Notebook on an antibody Fv against a DUF6879 domain-containing protein

A phenylalanine on one of the target's helices offers its aromatic ring to the antibody, and two heavy-chain loops meet there. The target is a DUF6879 domain-containing protein from Actinomycetes, and the binder is an antibody Fv, one heavy and one light variable domain. The structures are computed, and every effect on binding is read from a structure prediction model's scoring of the interface, so nothing here is measured.

Target sequence: MEPISEEQRDSYFTAYRREALHLETRDIYSTDIERSRFQTWLRGEALDPTAEAEWWRPWFEMMAVNRAAGKTLRRLRVVSEPVTKYIYFEWLDAFNLVQSGEDVRWLPRRRASRLLLPGNDFWMFDSEILTFTHFDGDGHVLDHELTTDPAIVRQCEAAFEAAWDVATPHHEYEPPQA
Starting binder, heavy then light chain: VH: EVQLVESGGGLIQPGGSLRLSCVVSGFTLSLYPMSWIRQAPGKGLEWVSVIVGSSLIYYADSVKGRFTISRDSSQNTLYLQMNSLRAEDTAVYYCARIYYGDAAWGQGTLVTVSS VL: DIQMTQSPSPLSASVGDRVTITCQASQDIFSQLNWYQQKPGKAPKLLIHDASSLQAGVPSRFSGSGSGTDFTFTISSLQPEDIATYYCQQDLQFPATFGGGTKVEIK

Computed backbone of the complex, before any changes:
């Protein structure tokens, strides 16, 4: 596997041709937790609709282009229940991901005991390009790596599909809170 | 089958209060963004409020501070508490489930604010 | 708020006519635009989502096009049952704002 920059990884969000798969397995992503939009919501304060629209605009623009080209994106989130306030906020945000055209599913970790999941979060593009994200113990992003090794790609894709088949679609999943 | 049924409309004097209800069936209320949308007689559609999950709530500027959207998940019911009512609040009020590629509306309930 | 401006309002046409309604957004909404039909005394009915995608069961004489700020709704051959008010609605951000509506009447 070779190291890649976040910028290089992100270039695939528009360069892929057919399908993107995203596996997210953590209950904590510290970059997201530190953002003012989450902290505002956490304090019980209303989010500004104009600021939220600007926050989402780059993602909606990119997804509009991808949808017009017939490209798809599936997102699978593996979560521990009862969920944290952070994961609940991410579930609220996922209404916008679905609105942008993503297919989003949720998998409680207690239902994953029979699955063989990769140890790291990944993006996969076109069943060819596989990128992993490495996190420290507190949930900060450390670095990214890329592989096109067909054996590793097939293993991760099979794991994703097995988990996807038992995961709950976004509009059928209500996260239980502590 | 998806159904939304509004109730609680009626005639009220300016400054009064009214609570609208929307009982839903065929889906779980808390799993969708839920909206109140109104239509004054002979006028167009005006968005009033939306609730997402338990705690993400937005209001139109014309109703902020006077109207409160809420839900009771155990009864699959959406509410709109309307206080300090004004003549310009006179409208048919719809509850709606609007999300990616789909929309479901109730039949509406009429609120008339008149002396 | 994203302001939506519809024209014409109202519109008179004969059965069989081609009817064209336009909608302009105050800022770029990409393809995030819906079209609704509302008959008197009824709730609005979604006809088209994402600017051009017809809902299941909607007749093919209805179509939508556009992106960015300028959108068009077309009835290729007006039928008696198409007499209604038509609304555009942006679905990009809250508040989900509507155009002023276009009432289609018989000439």
């Amino acid at each position: 596997m070779e190291p890649i920059s976040e910028e290089q990884r992100d270039s695939y969000f528009t360069a892929y041709r057919r399908e993107a798969l995203h596996l997210e397995t953590r209950d904590i992503y510290s970059t997201d937790i530190e953002r003012s939009r989450f902290q505002t919501w956490l304090r019980g304060e209303a989010l500004d609709p104009t600021a939220e629209a600007e926050w989402w605009r780059p993602w909606f623009e990119m997804m509009a282009v991808n949808r017009a080209a017939g490209k798809t994106l599936r997102r699978l989130r593996v979560v521990s229940e009862p969920v944290t306030k952070y994961i609940y906020f991410e579930w609220l945000d996922a209404f916008n991901l679905v609105q942008s055209g993503e297919d989003v599913r949720w998998l409680p970790r207690r239902r994953a005991s029979r699955l063989l999941l990769p140890g790291n979060d990944f993006w996969m593009f076109d069943s060819e390009i596989l990128t992993f994200t490495h996190f420290d113990g507190d949930g900060h992003v450390l670095d990214h790596e890329l592989t096109t090794d067909p054996a590793i790609v097939r293993q991760c894709e099979a794991a994703f599909e097995a988990a996807w088949d038992v995961a709950t679609p976004h509009h059928e999943y209500e996260p239980p809170q502590a | 089958e998806v159904q939304l049924v509004e109730s609680g409309g009626g005639l009220i004097q300016p400054g009064g209060s009214l609570r609208l209800s929307c009982v839903v069936s065929g889906f779980t209320l808390s799993l969708y963004p839920m909206s109140w949308i109104r239509q004054a007689p002979g006028k167009g559609l005006e968005w009033v409020s939306v609730i997402v999950g338990s705690s993400l709530i937005y209001y139109a500027d014309s109703v902020k501070g006077r109207f409160t959207i809420s839900r009771d998940s155990s009864q699959n019911t959406l509410y709109l508490q309307m206080n300090s009512l004004r003549a310009e609040d006179t409208a048919v009020y719809y509850c709606a489930r609007i999300y990616y590629g789909d929309a479901a509306w109730g039949q509406g309930t009429l609120v008339t604010v008149s002396s | 708020d994203i302001q939506m401006t519809q024209s014409p309002s109202p519109l008179s046409a004969s059965v069989g006519d081609r009817v064209t309604i336009t909608c302009q957004a105050s800022q770029d909404i990409f393809s995030q635009l819906n079209w609704y039909q509302q008959k008197p005394g009824k709730a609005p009915k979604l006809l088209i989502h994402d600017a051009s995608s017809l809902q299941a069961g909607v007749p093919s004489r209805f179509s939508g096009s556009g992106s960015g700020t300028d959108f068009t709704f077309t009835i290729s051959s007006l039928q008696p049952e198409d007499i209604a008010t038509y609304y555009c609605q942006q679905d990009l951000q809250f508040p989900a704002t509507f155009g002023g509506g276009t009432k289609v009447e018989i000439k």

Binder residues carry the prefix H: or L: and are numbered sequentially along each chain; target residues are called target residues. The phenylalanine is target F95, with H:P33 and H:V52 packed on it. Around it, H:S54 hydrogen-bonds to target Y88, H:S55 to target W41 and H:S30 to target E174. The light chain covers a basic and aromatic patch: L:Q27, L:D28 and L:F30 meet target R57, L:S31 and L:D50 meet target R67, and L:L92 rests on target F60. This design is the first parent sequence.

Trial 1 makes the replacement H:Y99M in the third heavy-chain loop. Variant H:Y99M is annotated as strongly affinity-lowering, a prediction, and the parent sequence stays. In the parent, the tyrosine ring packs on target H171. With methionine the model finds no placement it trusts, so there are no new contacts to read. The loss of one aromatic contact does not by itself explain so large a drop.

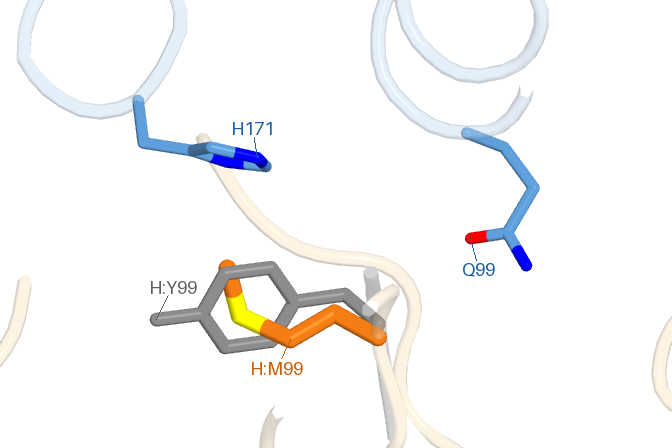
H:Y99M laid onto the earlier design's pose, with the old side chain gray, the new one orange, and target Q99 and H171 blue. Here and below, any dashes link polar atoms that lie close in one sampled model; the text follows the consensus of the predictions, so the two can differ.

Trial 2 makes the replacement H:L56F in the second heavy-chain loop. The H:L56F variant's affinity probably sinks far below that of the parent sequence, which is kept. The leucine makes only light contact with target L47 and L92, and the phenylalanine version yields no dependable complex. Perhaps the bulkier ring does not fit where the leucine does.

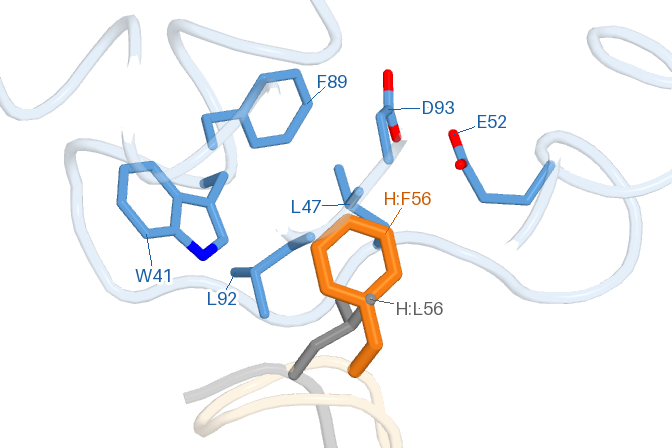
H:L56F, drawn with target W41, L47, E52, F89, L92 and D93.

Trial 3 makes the replacement H:L31S in the first heavy-chain loop. In comparison to the parent sequence, the binder carrying H:L31S shows a large predicted loss of affinity for the target, and it is set aside. The leucine lies across target H171, E172 and E174. Serine leaves the model without a convincing pose, plausibly because it is too short and polar to replace that greasy contact.

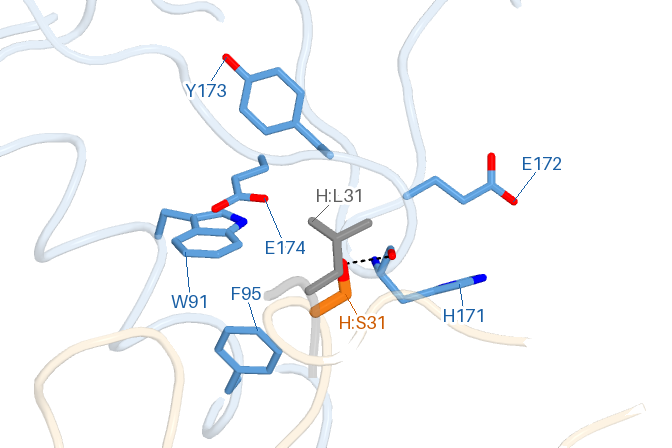
H:L31S, drawn with target W91, F95, H171, E172, Y173 and E174.

Trial 4 makes the replacement H:Y100A, next to H:Y99 in the third heavy-chain loop. Binding with H:Y100A holds, by prediction, and the parent sequence is not changed. The tyrosine packs on target Q99 and also bonds to it through its own backbone. Alanine gives up the packing but keeps the backbone hydrogen bond, which may be why so little changes. The contacts of L:S31 and L:D50 with target R67 also disappear, without a visible penalty.

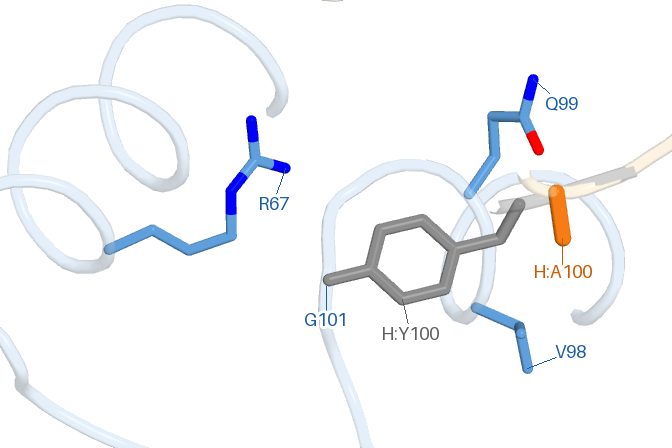
H:Y100A, drawn with target R67, V98, Q99 and G101.

Trial 5 makes the replacement H:Y58F in the second heavy-chain loop. My guess, from the predictions, is that H:Y58F leaves binding unchanged, and the parent sequence stays in place. The tyrosine packs on target P49; the phenylalanine packs there too and reaches target L47 and E52. The two differ only by a hydroxyl that makes no listed contact, which fits the level result.

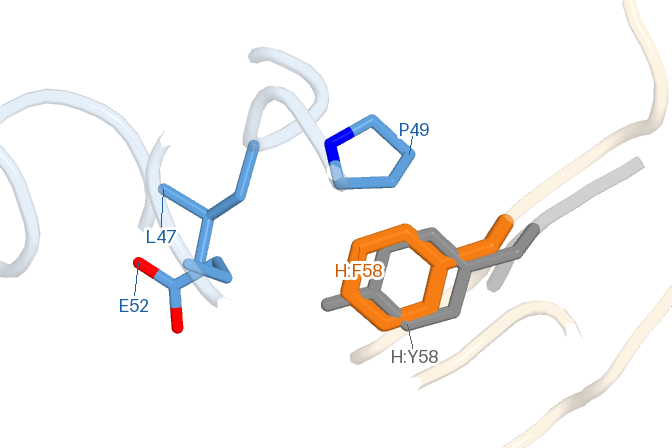
H:Y58F, drawn with target L47, P49 and E52.

Trial 6 makes the replacement H:S30Y in the first heavy-chain loop. Variant H:S30Y is annotated as strongly affinity-lowering, again a prediction, and it is dropped. The serine is small and hydrogen-bonds to target E174. With tyrosine the predicted complex loses its definition. A likely reason is size, since a large ring now has to fit where a very small side chain sat.

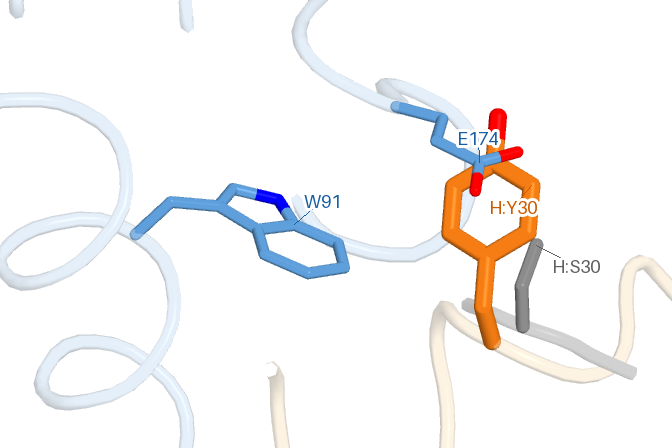
H:S30Y laid onto the earlier design's pose, drawn with target W91 and E174.

Trial 7 makes the replacement L:P95Y in the third light-chain loop. The L:P95Y variant's affinity probably rises above that of the parent sequence, and this variant becomes the new parent. The proline has no steady contact with the target. The tyrosine only grazes target P49, but its neighbor L:F94 now packs on target F95 and N96. The gain may come from this added aromatic surface, much of it on the neighbor.

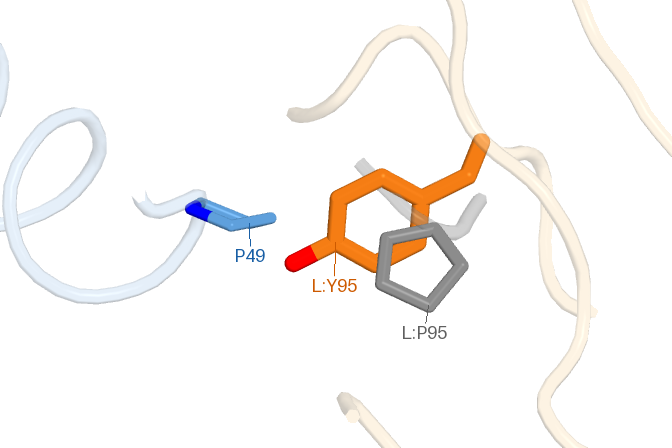
L:P95Y, drawn with target P49.

Trial 8 makes the replacement L:Q93F, two positions earlier in the same loop. In comparison to the parent sequence, the binder carrying L:Q93F shows a predicted gain in affinity for the target, and it takes over as parent. The glutamine has only slight contact with target A53. The phenylalanine packs on target A53, W56, R57 and F60. An aromatic side chain plausibly suits this patch, which has aromatic residues of its own.

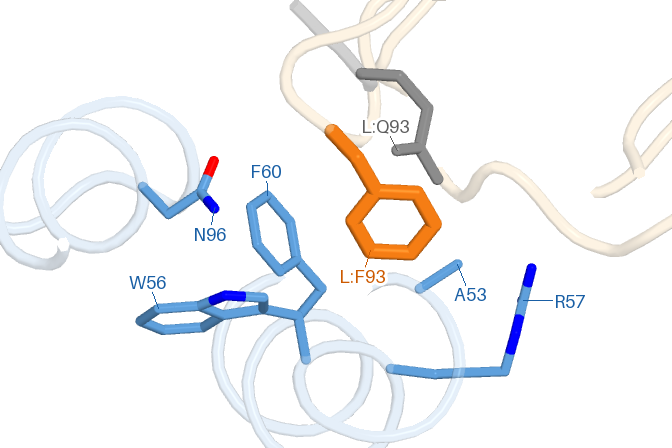
L:Q93F, drawn with target A53, W56, R57, F60 and N96.

Trial 9 makes the replacement H:I57L in the second heavy-chain loop. Binding with H:I57L holds in the prediction, and the parent sequence is retained. The isoleucine has no steady contact; the leucine packs on target A46 and pairs backbone to backbone with target L47. H:Y59 also packs on target A46, and H:K64 forms a salt bridge with target D48. Why these extra contacts bring no gain is not clear from the contacts themselves.

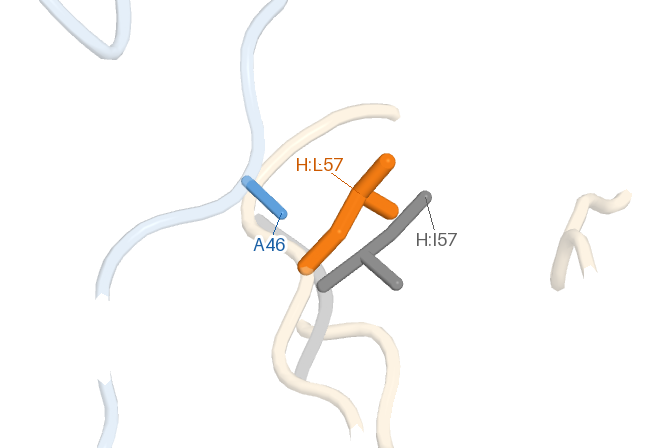
H:I57L, drawn with target A46.

Trial 10 makes the replacement H:Y99L, back in the third heavy-chain loop. My guess, from the predictions, is that H:Y99L weakens binding, and it is not carried forward. The tyrosine packs on target H171, while the leucine makes only passing contact with target Q99 and H171. H:L31 gains a backbone hydrogen bond to target H171, which evidently does not make up the difference. The smaller, non-aromatic side chain may simply cover too little here.

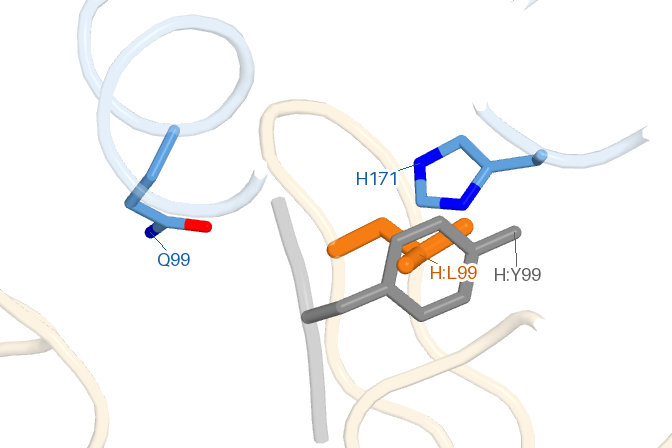
H:Y99L, drawn with target Q99 and H171.

Trial 11 makes two replacements together, H:L31M and H:Y99R. Variant H:L31M with H:Y99R is annotated as affinity-preserving, a predicted result, and the parent sequence stays. The methionine keeps the leucine's contacts with target H171, E172 and E174 and adds target Y173. The arginine gives up target H171 but hydrogen-bonds to target N96 and Q99. H:Y100 shifts as well, losing its backbone bond to target Q99 and packing on target F95 and H171. Gains and losses may offset each other, but the pair cannot be separated.

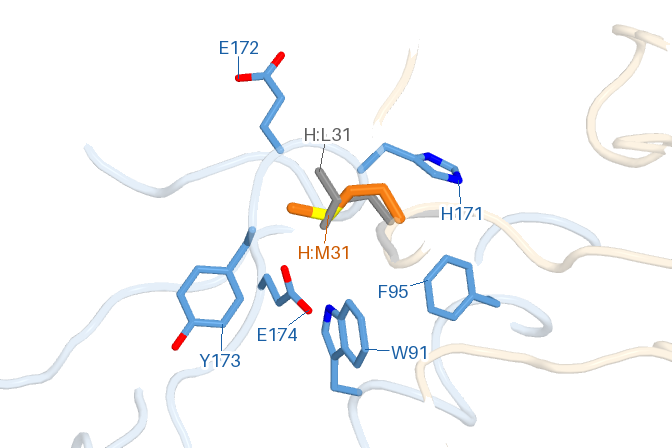
H:L31M, drawn with target W91, F95, H171, E172, Y173 and E174.

Trial 12 makes the replacement L:S31D in the first light-chain loop. The L:S31D variant's affinity probably rises above that of the parent sequence, and this variant becomes the parent. The serine only brushes target R67; the aspartate forms a salt bridge with it. Opposite charges make that a natural pairing, yet L:D50 loses its own salt bridge to the same arginine, and hydrogen bonds from H:Y100 and L:Q32 to target Q99 also go. The contacts therefore do not settle where the gain comes from.

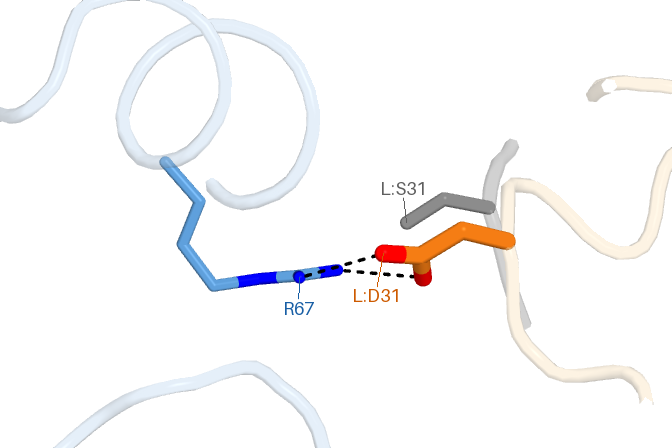
L:S31D, drawn with target R67.

Trial 13 makes the replacement L:D31G at that same position. In comparison to the parent sequence, the binder carrying L:D31G shows no predicted change in affinity for the target, and the aspartate is kept. Glycine has no side chain to reach target R67, so the salt bridge is gone. L:Q32 regains its hydrogen bond to the backbone of target Q99, and H:Y58 packs on target L47, which may compensate. The salt bridge does not look essential.

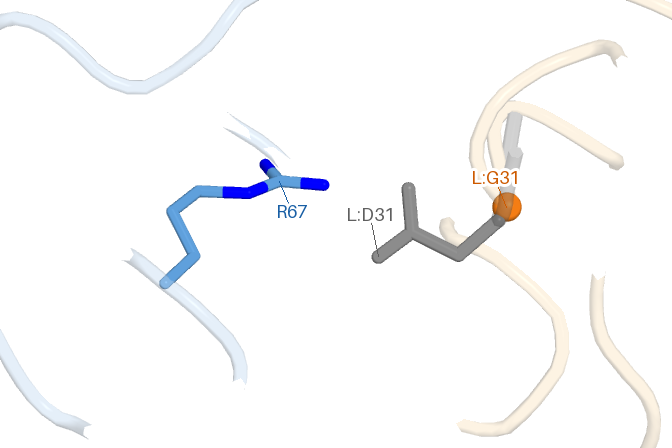
L:D31G, drawn with target R67.

Trial 14 makes two replacements together, H:L29F in the first heavy-chain loop and H:Y99M in the third. Binding with the pair improves, by prediction, and the double variant becomes the parent sequence. Position 29 has no steady target contact before or after. The tyrosine at 99 packs on target V98 and H171; the methionine packs on target F95 instead. H:Y100 moves onto target F95 and H171, and L:Y95 gains a hydrogen bond to the backbone of target P49, while H:L31 and H:Y32 leave target H171. H:Y99M alone fared badly in the starting design, but the light chain has changed since then, so neither replacement can be given the credit.

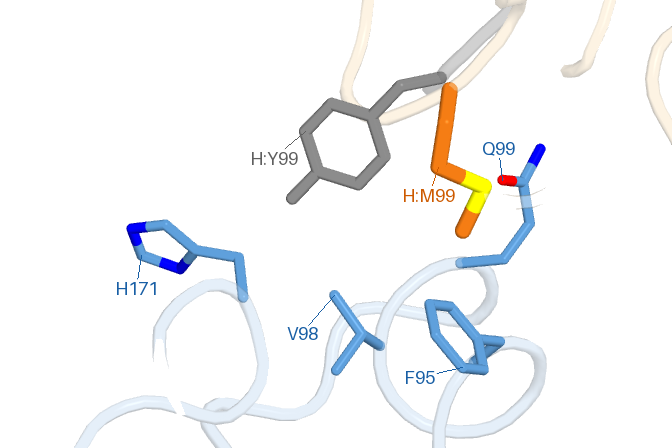
H:Y99M, drawn with target F95, V98, Q99 and H171.

Trial 15 makes the replacement H:S55V in the second heavy-chain loop. My guess, from the predictions, is that H:S55V weakens binding severely, and the parent sequence stands. The serine hydrogen-bonds to target W41. Valine cannot make that bond through its side chain, and the model offers no reliable pose for it. The lost polar contact is the simplest reading.

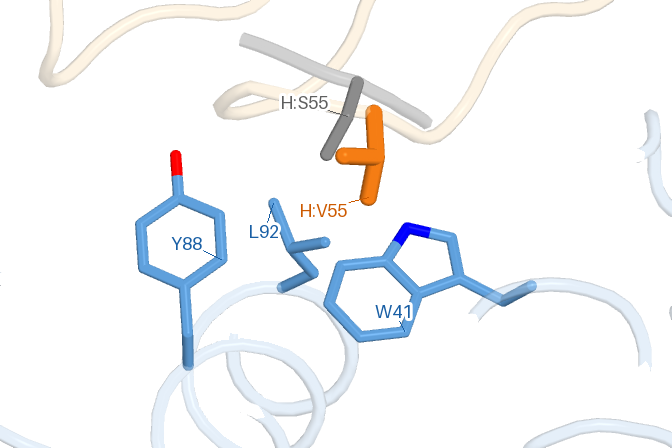
H:S55V laid onto the earlier design's pose, drawn with target W41, Y88 and L92.

The best design overall is the double variant from trial 14, which carries H:L29F, H:Y99M, L:S31D, L:Q93F and L:P95Y. It is predicted to bind far better than the starting design.

Best design, heavy then light chain: VH: EVQLVESGGGLIQPGGSLRLSCVVSGFTFSLYPMSWIRQAPGKGLEWVSVIVGSSLIYYADSVKGRFTISRDSSQNTLYLQMNSLRAEDTAVYYCARIMYGDAAWGQGTLVTVSS VL: DIQMTQSPSPLSASVGDRVTITCQASQDIFDQLNWYQQKPGKAPKLLIHDASSLQAGVPSRFSGSGSGTDFTFTISSLQPEDIATYYCQQDLFFYATFGGGTKVEIK

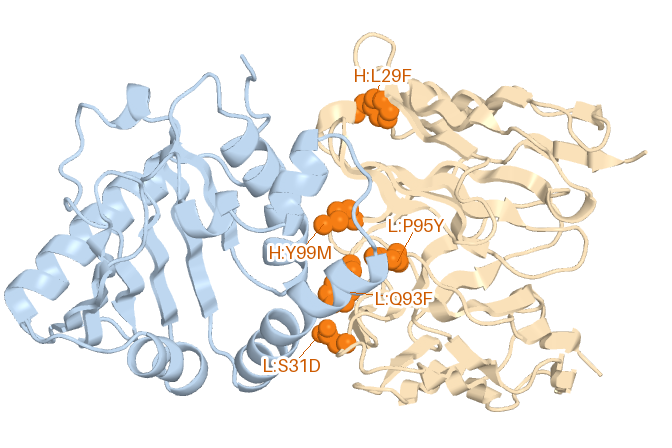
The whole complex, with the target pale blue, the binder pale orange, and the side chains that differ from the start as orange spheres.

What this target wants, as far as the predictions go, is a binder that combines small polar contacts with aromatic cover. In the heavy chain they favor serine at H:30 and H:55, facing target E174 and W41; tyrosine at the first and valine at the second are best avoided. H:31 needs a greasy side chain: leucine serves, serine does not, and methionine is tolerated at least alongside H:Y99R. Leucine is favored over phenylalanine at H:56. An aromatic ring suits H:58, with or without its hydroxyl. H:100 tolerates alanine, at least in the starting design. H:99 depends on its surroundings: leucine is disfavored, arginine holds in a pair, and methionine fails in one background but belongs to a better pair in another.

In the light chain, the predictions favor aromatic side chains at L:93, over target A53, W56, R57 and F60, and at L:95, beside target P49. At L:31 an aspartate facing target R67 is a sound choice, but glycine does as well, so the charge is not a proven need. The contacts of H:S54 with target Y88, and of L:Q27 and L:D28 with target R57, persist in the best design; they were never varied, so keeping them is prudent rather than tested.